Side-chain substitutions in a minibinder against a bacteriocin immunity protein

The target was a bacteriocin immunity protein from Schleiferilactobacillus harbinensis, possibly a single domain of it: MERKELIDLLKQMQFNQPNEKSMIDESIAALTAGNNVHQVLMNLGLQLNKLAVSRKISPEGLKLYMRLIKANQPTRSEAFGLSTLSWFPK

The starting design was a minibinder of 69 residues: SSSEEEEEEVVEELMTRAVDRLAKEKVRRNGLSEEQLFYIKQVFSAFLEQEMEEGSIEEAIEELEEALQ

The site was mostly helical, with a nonpolar stretch formed by target A52, P59, L62, Y65, M66 and I69. The binder's second helix lay along it, presenting I40, V43, F44 and F47, while binder E49 and Q50 met the target loop around R55. The first and third helices contributed at the edges. Every structure and binding effect described here was computed, not measured. Each variant was built on, and compared with, the best design up to that point, called the parent sequence.

The first variant was Y39M, in the second helix, where the tyrosine had no steady contact with the target. The calculation favored it, and it became the parent sequence. The methionine only grazed target N49 and Y65. A flexible side chain may have fitted more easily than a rigid ring, though such light contacts explain little.

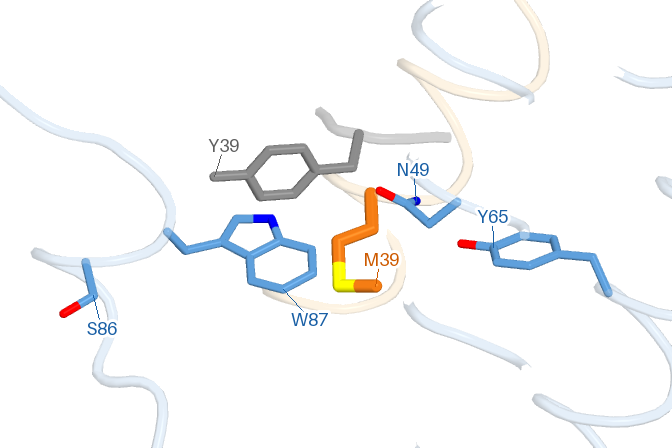
Y39M near target N49 and Y65, with the old side chain in gray, the new one in orange and target residues in blue. Throughout, dashed lines are the polar contacts of just the one model drawn; the description keeps to bonds found in a majority of the models.

E63A/L68V changed the third helix, where E63 brushed target P59 and L68 brushed M66. This variant ranked higher, and both substitutions were kept. A63 made no lasting contact, but V68 packed against target L62 and M66. The compact valine plausibly seated better on this nonpolar patch, although removing the glutamate may also have helped.

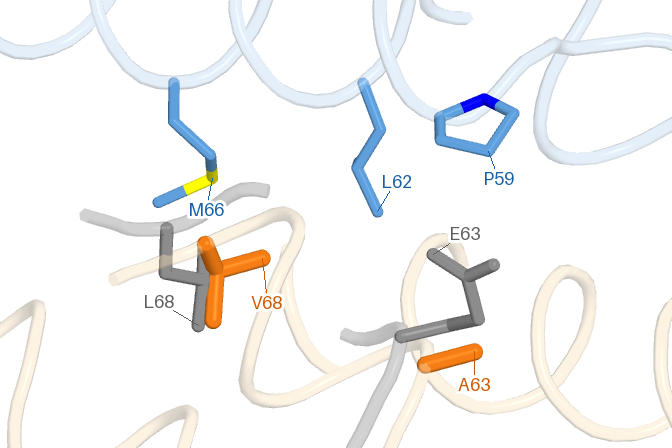
E63A/L68V with target P59, L62 and M66.

In Q36K/A46P, the glutamine had lightly touched target I69 and W87, and the alanine had rested on V53. The predicted loss was large, and no reliable binding pose emerged. Proline within a helix removes a backbone hydrogen bond, making it a natural suspect, but lysine also brought charge toward nonpolar residues.

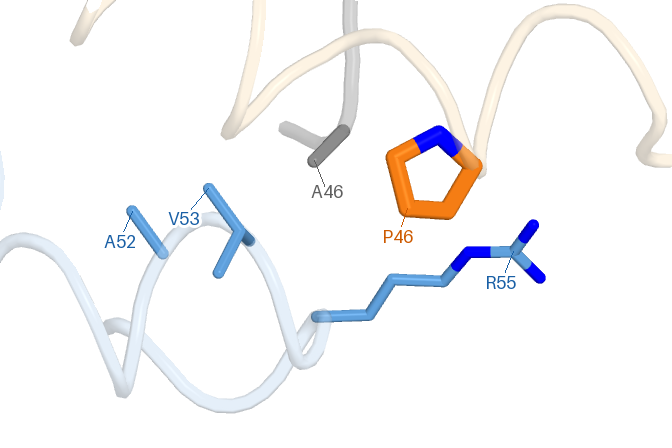
A46P, laid onto the parent pose, with target A52, V53 and R55.

N30L/F44Y/Q50E/V68A came next. N30 had packed on target K70, with a backbone hydrogen bond to Q73; F44 lay on M66, and V68 on L62 and M66. Q50 lay against R55 and hydrogen-bonded to the backbone of target K56 and I57. The variant ranked far lower and could not be placed with confidence. Glutamate lacks glutamine's hydrogen-bond donor and alanine offers less surface than valine, so several things could have gone wrong together.

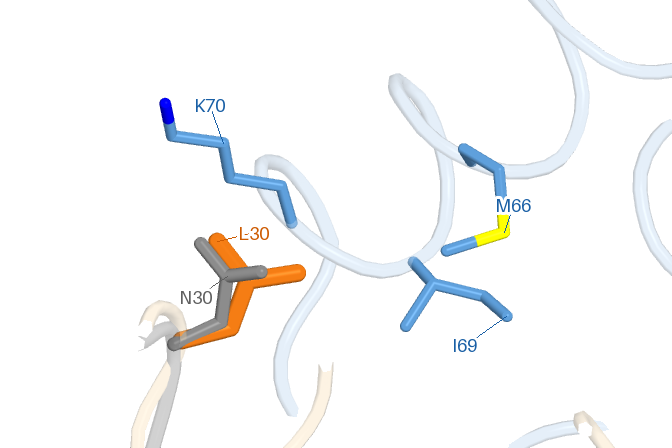
N30L, superimposed on the parent pose, with target M66, I69 and K70.

Q42R replaced a glutamine that just reached target V53. The ranking was essentially unchanged, and the parent sequence stayed. The arginine found no steady partner, suggesting that the original contact mattered little.

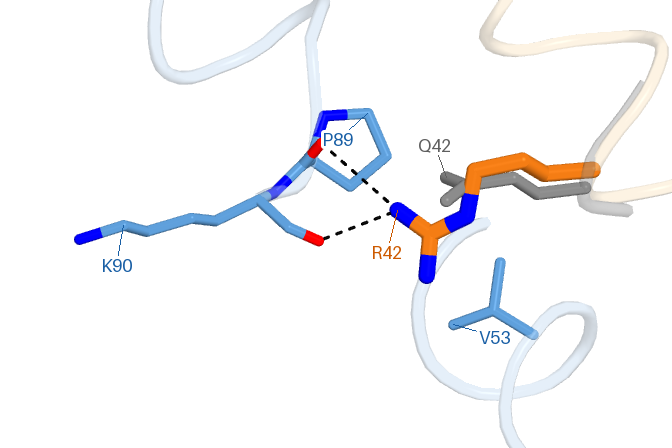
Q42R with target V53, P89 and K90.

In V10E/E35G/Q36L/F38P, neither V10 nor F38 had held a contact, while E35 skimmed target S86 and Q36 skimmed I69 and W87. The combination was predicted to boost binding and became the parent sequence. L36 packed on target P74, G35 and P38 lightly touched A79 and S83 respectively, and E10 made no contact. Binder M39 now packed on target I69 and A79, and binder S33 gained a backbone hydrogen bond to Q73, though binder I40 left I69. Glycine and proline are readily accommodated near the start of a helix and may have helped it settle against this nonpolar surface, but no substitution can be credited alone.

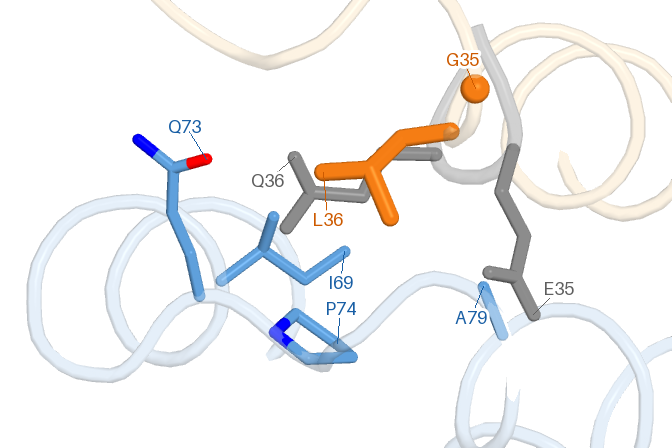
Q36L and E35G, with the old binder laid onto the new pose, near target I69, Q73, P74 and A79.

F44Y/A46D/F47Y/Q50E altered residues that lay, in that order, on target M66, on V53, on I57, P59 and L62, and on the R55 loop. It was strongly disfavored by the calculation, with no trustworthy pose. Adding polar groups along a largely nonpolar face was a likely cost. F44Y and Q50E had now appeared together in both this variant and an earlier large predicted loss, without being separated.

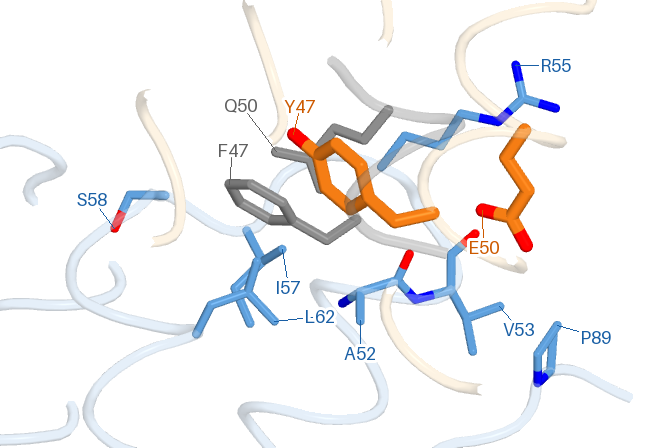
F47Y and Q50E with target R55, I57, S58 and L62.

L64F enlarged a third-helix residue that had only brushed target L62. It ranked far lower. The phenylalanine did pack on L62, but binder V68 lost its contact with M66. The ring may have wedged the helix out of position, so that a fuller local contact came at the expense of the overall fit.

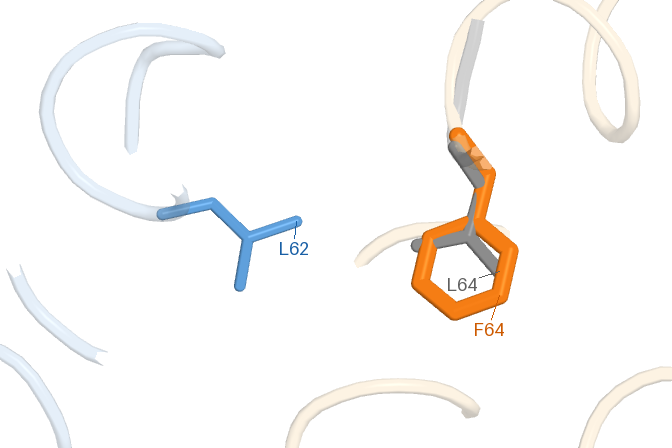
L64F beside target L62.

E51G/A63I involved two positions without steady target contacts. The calculation was indifferent, and neither substitution was kept. G51 stayed out of contact, while I63 packed on target P59 and binder A67 lost that same partner. Binder E53 gained a salt bridge to R55 and binder K26 a hydrogen bond to the M66 backbone, but other packing was lost, and the changes apparently canceled.

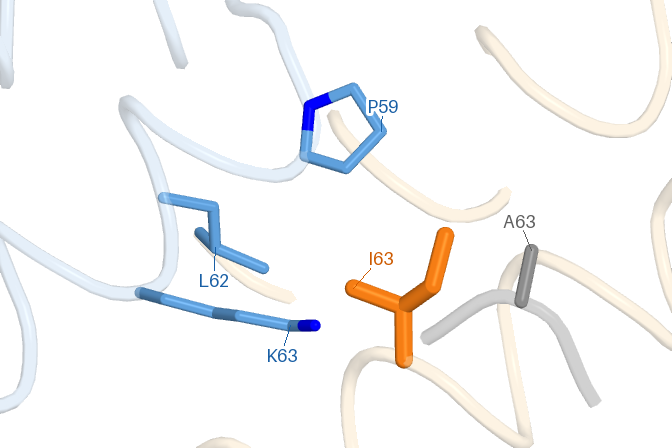
A63I, from the E51G/A63I variant, with target P59, L62 and K63.

A63I was then tried alone, again replacing the non-contacting alanine. It ranked level with the parent sequence. Isoleucine once more took over target P59 from binder A67, and binder V68 lost L62. The added bulk seemed to redistribute packing without improving it.

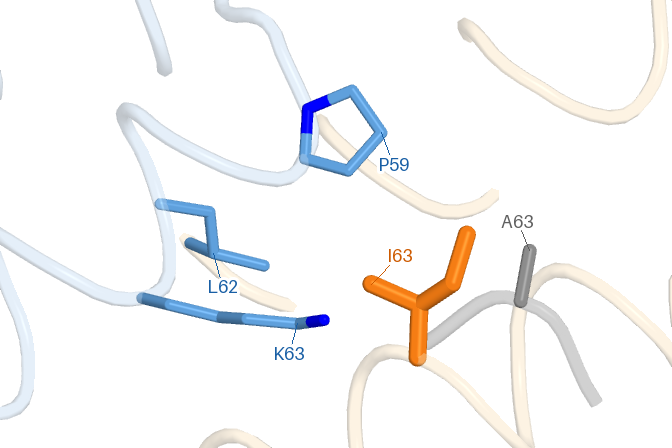
A63I alone, with target P59, L62 and K63.

In L32E/M39Q, the loop leucine had packed on target I69 and Q73, and the methionine on I69, A79 and L82. The variant was predicted to diminish binding sharply. E32 still lay against I69 and Q73 and reached K70, while Q39 exchanged the methionine's packing for a hydrogen bond to Y65. Polar groups give up water when buried, and the new contacts probably did not repay that cost.

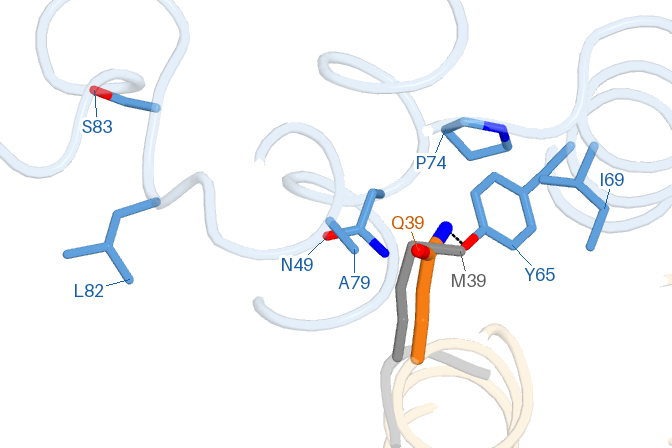
M39Q with target Y65, I69, A79 and L82.

For P38V/V43M/F47Y/A67N, P38 had grazed target S83, V43 had packed on A52 and Y65, F47 on I57, P59 and L62, and A67 on P59. The result was a large predicted loss. Yet M43 spread onto N49, I57 and L62, and N67 onto L62 and K63; V38 still grazed S83, and Y47 lost P59. Larger side chains at 43 and 67 may have crowded a snug interface, although the contacts do not identify a cause.

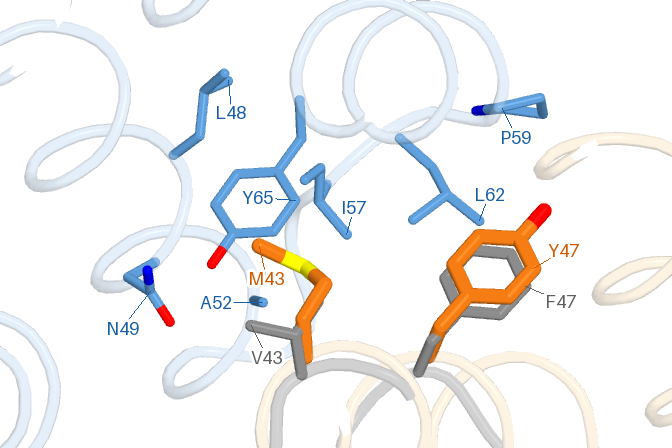
V43M and F47Y with target A52, I57, P59, L62 and Y65.

T16I/R17E/E25Q/Q42E combined three first-helix positions lacking target contacts with Q42, which now packed on target V53. Predicted binding hardly moved, and the parent sequence was retained. The first-helix residues stayed out of contact, while E42 kept V53 and hydrogen-bonded to target T84. Such bonds, if exposed, compete with water and may add little.

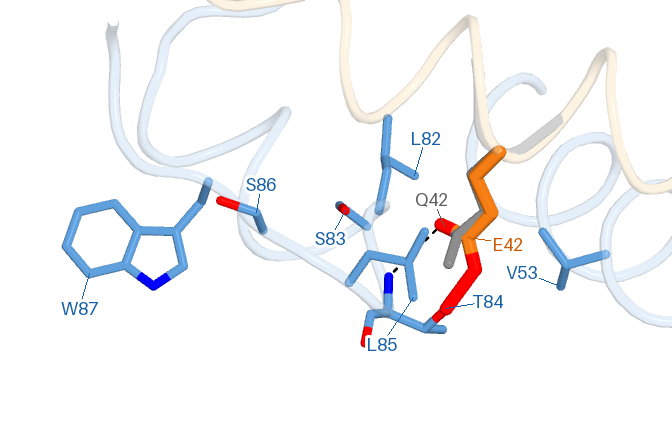
Q42E with target V53 and T84.

Q50N/V68I changed the glutamine bonded to the backbone of target K56 and I57, and the valine on L62 and M66. It ranked lower. I68 kept the valine's partners, but N50 only skimmed R55 and I57, and the hydrogen bonds were gone. Asparagine was probably too short to reach. Binder M39 also lost its packing on I69, A79 and L82, so the effect may not have been purely local.

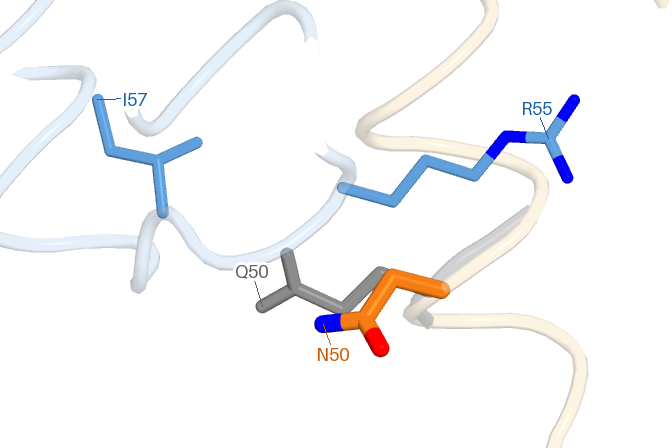
Q50N, with the old binder laid onto the new pose, near target R55 and I57.

M39L/V43Y replaced the methionine on target I69, A79 and L82 and the valine on A52 and Y65. The calculation strongly disfavored it and gave no dependable pose. Tyrosine may have been too large for the valine's space, as suspected for methionine there, but the branched leucine could also have fitted poorly.

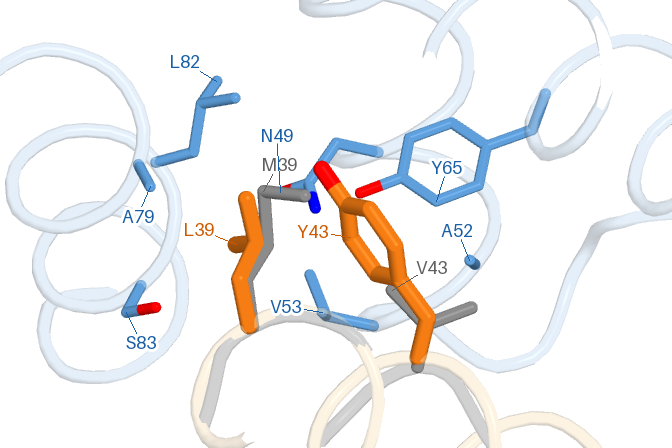
M39L/V43Y, laid onto the parent pose, with target A52, Y65, A79 and L82.

E49D/A63I shortened the glutamate that formed a salt bridge with target R55 and revisited the non-contacting alanine. There was no clear predicted gain or loss, and it was not adopted. D49 preserved the salt bridge, and I63 again replaced binder A67 on P59. The flexible arginine could apparently accommodate either acid.

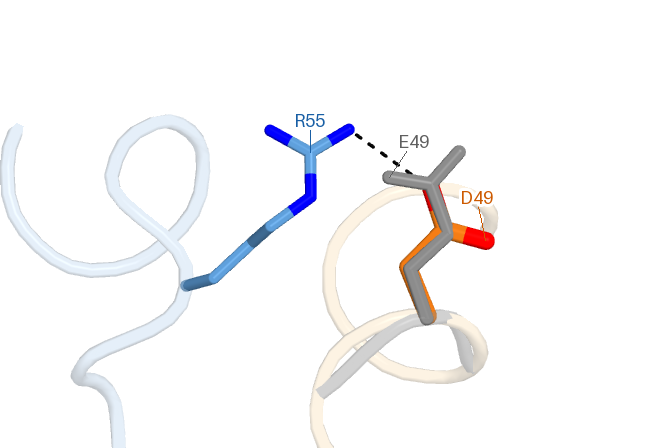
E49D with target R55.

In L32Y/Q42S/F44W/F47Y, L32 had lain on target I69 and Q73, Q42 on V53, F44 on M66, and F47 on I57, P59 and L62. The variant ranked about even and was not kept. Y32 packed on M66, I69 and K70 and hydrogen-bonded to the M66 backbone. S42 only brushed V53, W44 kept M66, and Y47 kept I57 and L62. Tyrosine at 47 was therefore tolerable in this setting, which cautions against blaming it for the earlier predicted losses.

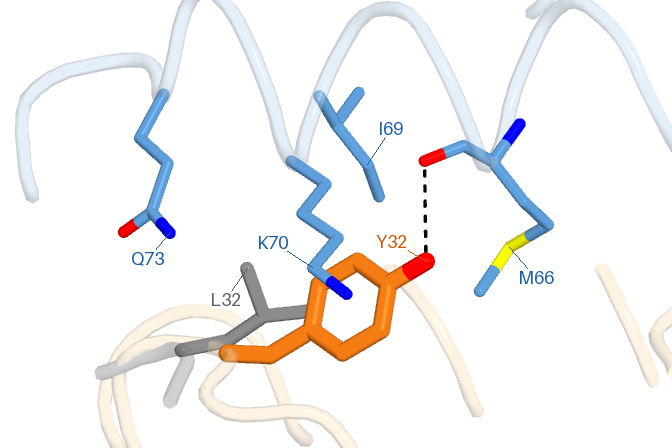
L32Y with target M66, I69, K70 and Q73.

The best design overall carried V10E/E35G/Q36L/F38P/Y39M/E63A/L68V. It ranked far higher than the starting design, and its interface was modelled with confidence. Its sequence was: SSSEEEEEEEVEELMTRAVDRLAKEKVRRNGLSEGLLPMIKQVFSAFLEQEMEEGSIEEAIEALEEAVQ

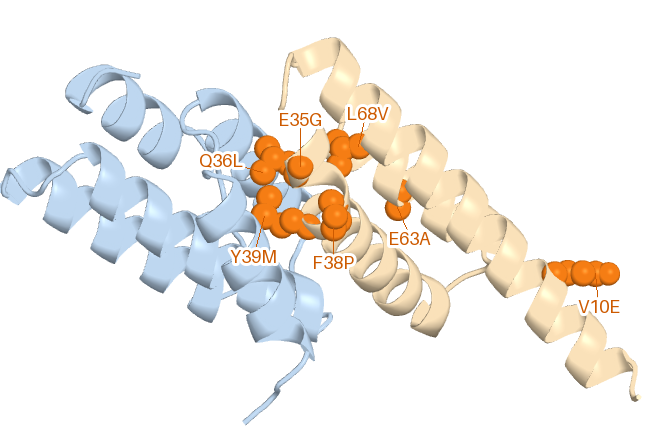
The final complex, with the target in pale blue, the binder in pale orange and side chains that differ from the start as orange spheres.

For this target, the predictions favored a close-fitting nonpolar face on the binder's second helix: leucine at 36 on target P74, methionine at 39 on I69, A79 and L82, small residues at 43 and 46 against A52, Y65 and V53, and aromatics at 44 and 47 over M66 and L62. Binder L32 covered target I69, while compact A67 and V68 met P59, L62 and M66. At the polar edge, the predictions favored glutamine at 50 to reach the target loop's backbone, and accepted either acid at 49 opposite R55. Binder positions 42 and 63 tolerated some variety.

The predictions argued against phenylalanine at 64. Less certainly, because the substitutions came in groups, they disfavored bulk at 43, proline or aspartate at 46, glutamate at 32, glutamine at 39, and replacement of Q50. Extra contacts alone did not bring a predicted gain; fit across the whole face appeared to matter more.